# Interface changes in a minibinder against a Rhodospirillales toxin

The binder covers a surface of a Rhodospirillales toxin formed by an N-terminal strand and two helices, where aromatic and aliphatic side chains lie among charged ones.

Target sequence: MPSYRLSKRAEDDIKRIYRYGIETFGQKQADIYFDALFDKFDSIAQAPSIYQAIDAIRPGYRRCVFGSNTIYYRSDNNGTVIARILGREDPILANI

Starting binder, 87 residues: MELKKALKKFDKFIKKYLKKNGLDGPFAAVAEVDDDDGELSVVFYRRGPGGPEEIDPFDPDLSPEQRKIIKKFKKKFRKLFREALLE

Co-folded model of the target and the binder:
Amino acid sequence: MPSYRLSKRAEDDIKRIYRYGIETFGQKQADIYFDALFDKFDSIAQAPSIYQAIDAIRPGYRRCVFGSNTIYYRSDNNGTVIARILGREDPILANI
Amino acid sequence: MELKKALKKFDKFIKKYLKKNGLDGPFAAVAEVDDDDGELSVVFYRRGPGGPEEIDPFDPDLSPEQRKIIKKFKKKFRKLFREALLE
């Protein structure tokens, strides 16, 4: 039974989000958001088909809104890959 | 980012945990970055008849103690990951 994998770009997205959170809200709040984000990744991996498919934009991808971010991911028989975590206003076509 | 440093620290933590709990340790975990695509994964294992068996950390049949151990491993990895993101 697969957990999830993080793409290299998702790792970089997480770094940007975490550092922004520290600068804006302080380390305690950034840690809380970070942990909640990772809990959401777990939830996605447990039930990857329940969130919105975006096949018209990127075949095989889905998205899940979490806080001020949107999590973009794909799933197959080998598991779930978290592809990007972008801001709600970020251009999806330019970043996926 | 220096995620490989976090992976090395996590591996040391797991090895220390297994050594402290002897050969009876119920679980192990491995954090890896794929050399080809850079993807990060954390995989959980238990002992099986043919060697280590990958487990589903969300399996509802896990005992409360097994879930506590998995939570400890996840919490440790997340802490090491956060630390690596700041370096």

Binder strand 2 pairs with the target backbone at L6, while binder helix 2 lies across target Y18, F34, F38 and nearby aspartates. All structures and binding outcomes here are computed, not measured. Each mutant is made from and compared with the template, the best design so far.

## L40V/F58Y

Binder L40 packs against target L6 and makes backbone hydrogen bonds to L6 and E11; F58, in a loop, rests on target D42 and Q46. Grafting L40V/F58Y onto the template loosens its predicted grip. Y58 adds a hydrogen bond to target D42 and contact with A45, but V40 keeps only the backbone pairing. The strand losses may outweigh the loop gains.

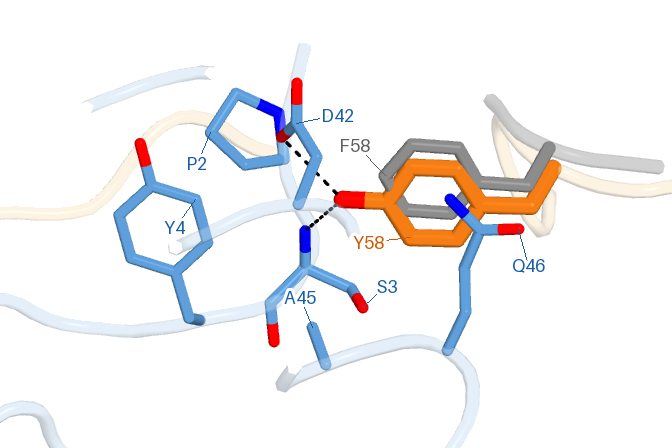
F58Y near target D42, A45 and Q46, with the old side chain gray, the new one orange and target residues blue. Throughout, dashed lines are the polar contacts of just the one model drawn; the text follows the consensus of the predictions, so the two can differ.

## E39S/L40Y/F58M

Binder E39, on strand 2, forms salt bridges with target R5 and R74, while L40 and F58 meet target L6 and D42, respectively. With these changes, we see looser predicted binding. S39 merely touches target R5, Y40 contacts target L6 without backbone pairing, and M58 retains only target Q46. Lost charge and strand pairing probably both contribute.

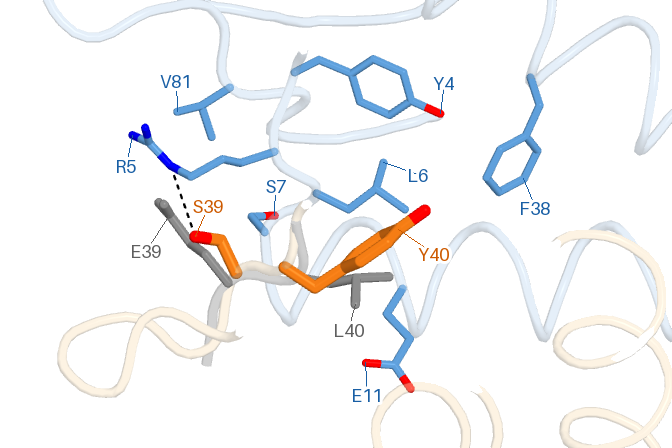
E39S/L40Y near target R5, L6 and V81.

## E39M/R78S/L85F

Besides the salt-bridging E39, this mutant alters two residues of binder helix 2: R78, which bridges target D39 and D42, and L85, which nestles against target I14, K15 and Y18. The effect on modelled binding is strongly negative. No reliable pose emerges, so the removal of salt-bridging side chains is only a plausible cause.

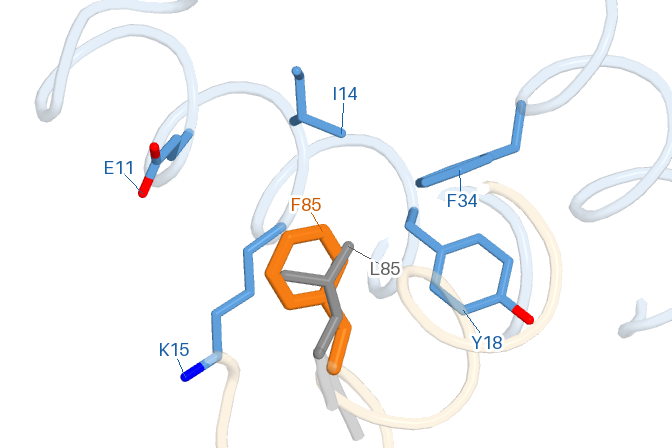
L85F near target I14, K15 and Y18.

## L3F/F81Q/L85M

Binder L3, in helix 1, touches target E11; in helix 2, F81 covers target F34 and F38, and L85 meets target Y18. Grafting in these changes greatly weakens the predicted grip. The binder's placement is uncertain. Polar glutamine may suit the aromatic patch poorly, though its effect is not isolated.

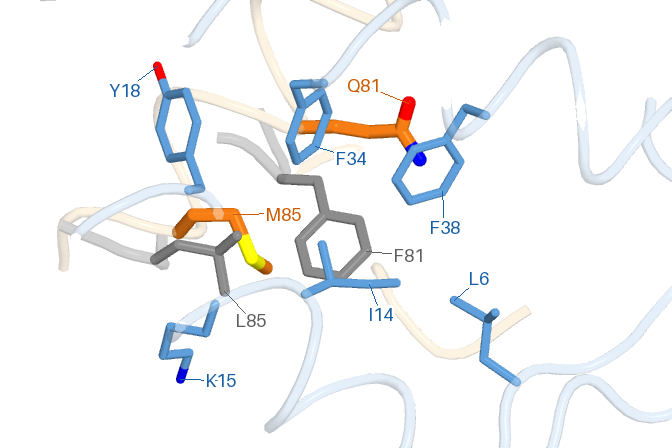
L85M/F81Q near target Y18, F34 and F38.

## G38A/F58I/L85Y

Binder G38, on strand 2, grazes target L6, K8 and E11, while F58 and L85 lean on separate target helices. With this combination, we see much looser predicted binding. There is no dependable complex to inspect, but tyrosine may be too bulky for the leucine's site.

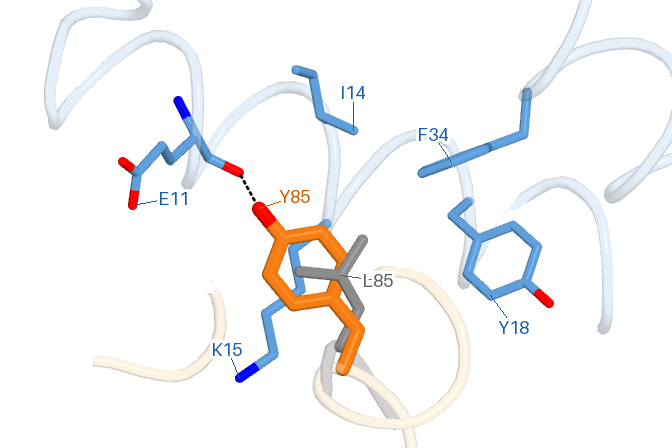
L85Y near target I14, K15 and Y18.

## L40Y/F58D/R78Y

Binder L40 pairs with the target strand, and F58 and R78 both contact target D42. The computed effect of replacing all three is strongly negative. The pose is unresolved. Losing arginine and adding aspartate beside an acidic surface could replace attraction with repulsion.

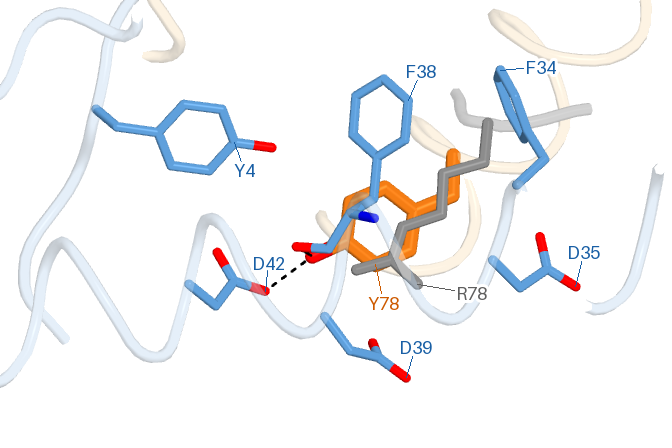
R78Y near target F38, D39 and D42.

## L40V/F73V

Binder L40 lies against target L6, whereas F73, in helix 2, has no persistent target contact. Grafting in both valines sharply loosens the modelled grip. V40 again keeps only its backbone pairing, and binder F81 gains contact with target E11. These contacts do not explain so large a drop; F73 may support the binder's own fold.

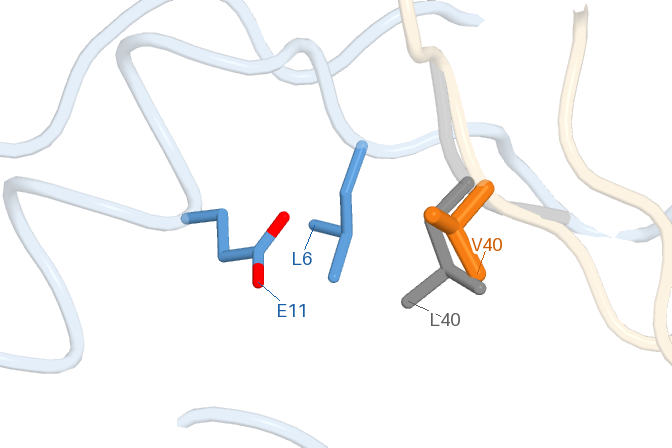
L40V near target L6 and E11.

## R78H/L85Y/L86I

Along binder helix 2, R78 bridges target D39 and D42, L85 makes a backbone hydrogen bond to target R19, and L86 touches target Y18 and I22. With these changes, we see far looser predicted binding. H78 contacts target D35 and F38 without salt bridges, Y85 reaches target F34 but loses the hydrogen bond, and I86 loses target I22. The added aromatic contact apparently cannot compensate.

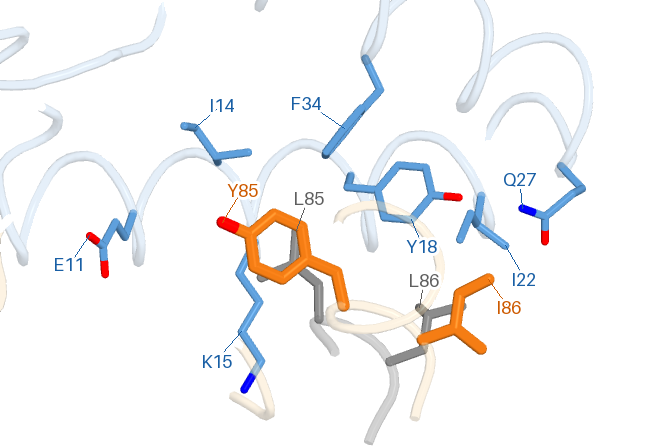
L85Y/L86I near target Y18, I22 and F34.

## L40V/F58Y/R67K

This mutant revisits binder L40 and F58, partners of target L6 and D42, and alters R67, a helix 2 residue without lasting target contact. The predicted effect on binding is negative. Y58 hydrogen-bonds to target D42, V40 loses its packing, and K67 stays unengaged. The conservative third change seems unable to rescue the pair.

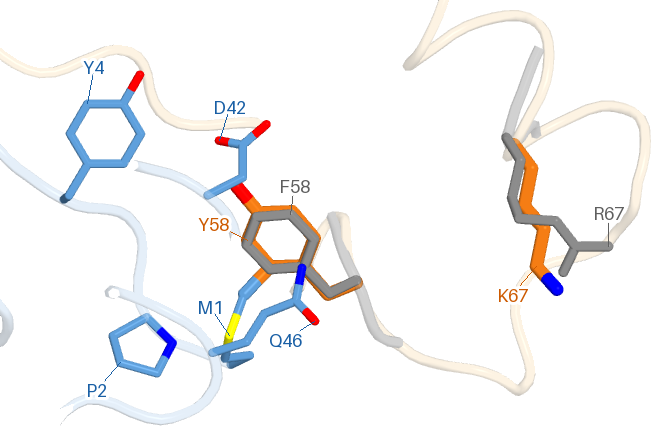
F58Y/R67K, shown with target P2, D42 and Q46.

## L40I/S41A/E87S

Binder L40 sits on target L6, its neighbor S41 brushes target Y4 and R5, and the terminal E87 skims target R19. Grafting in these changes weakens the predicted grip. A41 settles against target R5, but I40 retains only backbone pairing. Isoleucine and valine both branch near the backbone and may lack leucine's reach.

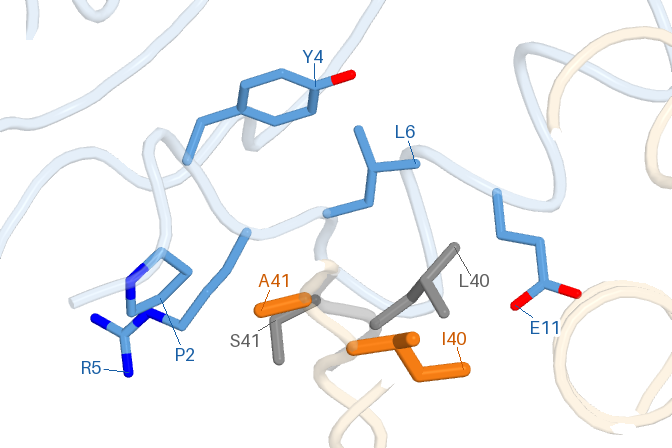
L40I/S41A near target R5, L6 and E11.

## L40V/P52L

Binder L40 engages target L6 and E11; P52, on strand 3, has no stable target partner. If we introduce this pair, we see looser modelled binding. L52 gains no steady contact, and V40 only grazes target R5 and L6. Every L40V mutant so far falls behind, which implicates valine without isolating it.

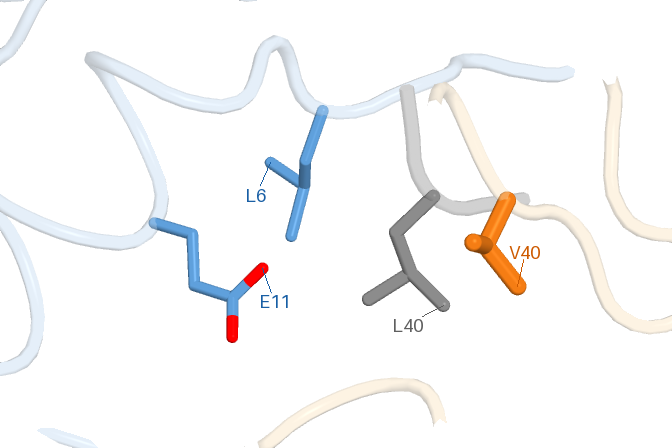
L40V beside target L6 and E11.

## R78N/L85D

Binder R78 spans target F34, F38, D39 and D42, and L85 covers target I14, K15 and Y18. The effect of R78N/L85D on predicted binding is strongly negative. No trustworthy pose results. Asparagine cannot form salt bridges, and aspartate is probably costly to bury in a leucine's place.

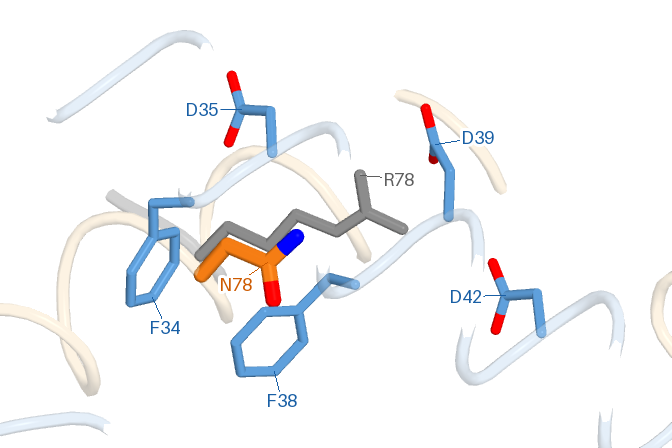
R78N, laid onto the template's pose, near target F38, D39 and D42.

## G38Y/D56I/F58H

Binder G38 lightly touches target K8, loop residue D56 has no steady partner, and F58 rests on target D42 and Q46. Grafting in these changes greatly loosens the computed grip. Y38 contacts target S7 and pairs with the K8 backbone, I56 meets target M1, and H58 hydrogen-bonds to target Q46 but leaves D42. Binder E39 and L40 lose contacts with target L6 and E11, respectively, suggesting that the gains disturb the strand's fit.

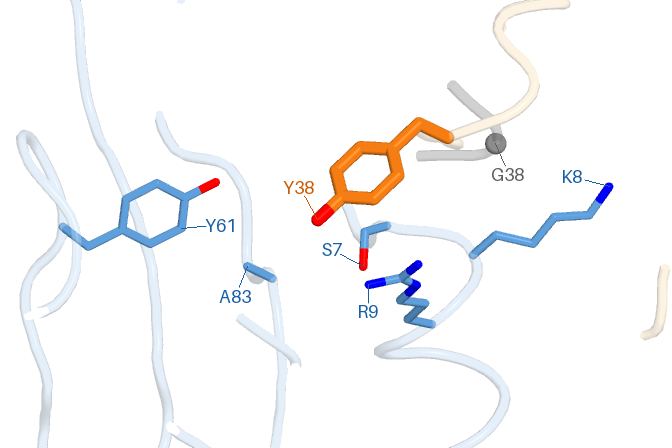
G38Y near target S7, K8 and R9, with the old binder laid onto the new pose.

## F27L/D56N

Neither binder F27, on strand 1, nor D56 contacts the target consistently. If we introduce F27L/D56N, we see tighter predicted binding, and this mutant becomes the template. Neither new residue makes a steady contact, so the interface offers no direct explanation. Altered internal packing or the removal of a negative charge might help.

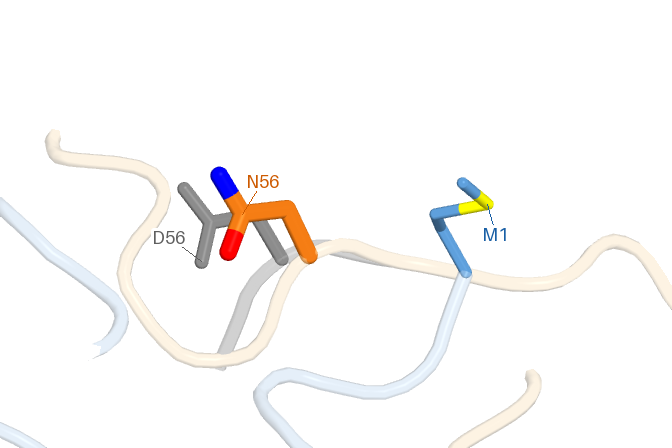
D56N near target M1.

## P26G/V33M/F58Y

Binder P26, in a loop, and V33, on strand 1, lack regular target contacts; F58 now touches target S3, D42 and Q46. The predicted effect on binding is positive, and all three changes join the template. Y58 lies against target P2, D42, A45 and Q46 and hydrogen-bonds to D42. M33 grazes target E11, G26 stays unengaged, and binder E87 gains a backbone hydrogen bond to target R19. Tyrosine's hydroxyl plausibly helps with L40 intact, but credit cannot be assigned to one change.

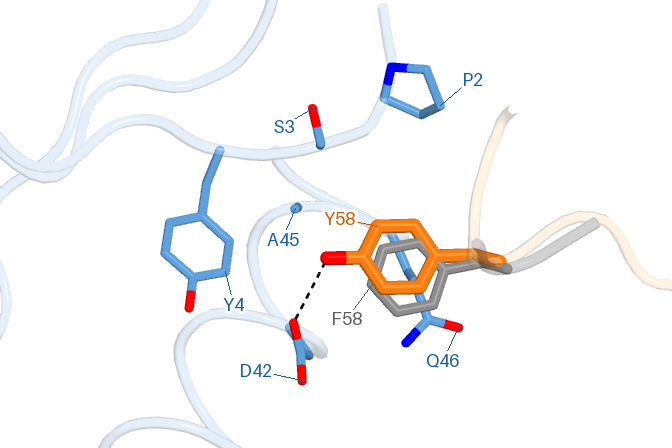
F58Y near target P2, D42, A45 and Q46.

## N56I/K74I/R78K

In this template, binder N56 touches target P2, while K74 and R78 on helix 2 both form salt bridges with target D42. Grafting in these changes sharply weakens the predicted grip. K78 keeps target F34 and D39, I74 disengages, and I56 only brushes target M1 and P2. Target D42 loses both salt bridges and its hydrogen bond with binder Y58, a likely source of the decline.

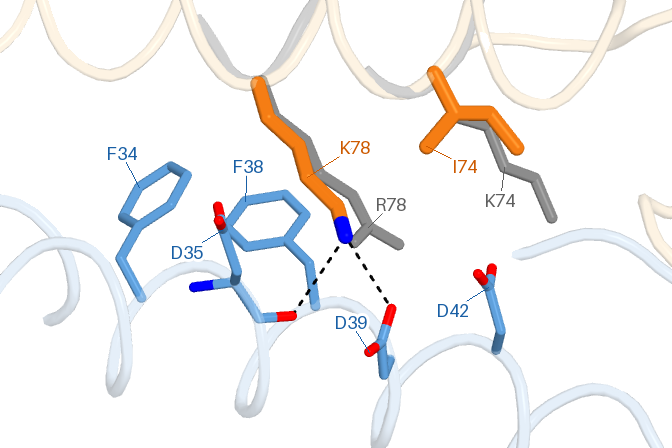
R78K/K74I near target F34, D39 and D42.

## E39R/F81L/L85T

Binder E39 pairs with target R5 and R74, F81 covers target L6, F34 and F38, and L85 reaches target I14. With these changes, we see much looser predicted binding. R39 loses the salt bridges and faces the like charge of target R74, while the smaller L81 and T85 lose target L6 and I14, respectively. Repulsion and thinner packing probably combine.

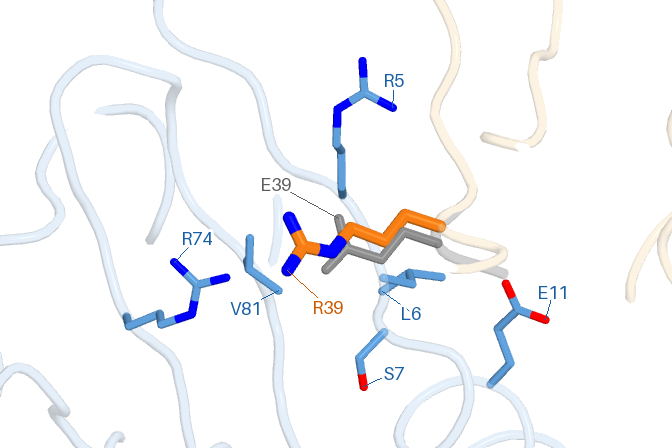
E39R near target R5, L6 and R74.

## The final design and what the target favors

The best design by predicted binding carries P26G/F27L/V33M/D56N/F58Y.

Final sequence: MELKKALKKFDKFIKKYLKKNGLDGGLAAVAEMDDDDGELSVVFYRRGPGGPEEINPYDPDLSPEQRKIIKKFKKKFRKLFREALLE

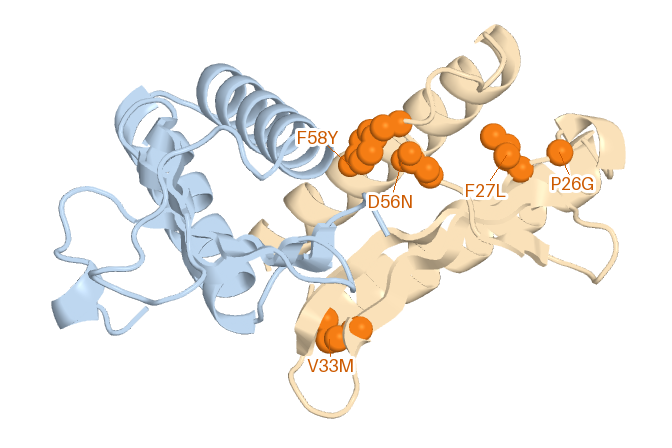
The final complex, with the target pale blue, the binder pale orange and side chains that differ from the start as orange spheres.

The predictions favor a binder with an acidic residue at 39, facing target R5 and R74, and leucine at 40, preserving both packing and strand pairing. On binder helix 2, they favor aromatic F81 and aliphatic L85 and L86 over the hydrophobic patch, with basic K74, R78 and the unvaried R82 meeting the target's aspartates. Tyrosine at binder position 58 offers both packing and a hydrogen bond to target D42.

Because every mutant combines changes, the cautions are inferences. The predictions disfavor valine, isoleucine or tyrosine at binder position 40, losing the acid at 39, replacing R78 or L85, and shrinking F73 or F81. New contacts seem of little value when they come at the expense of these anchors.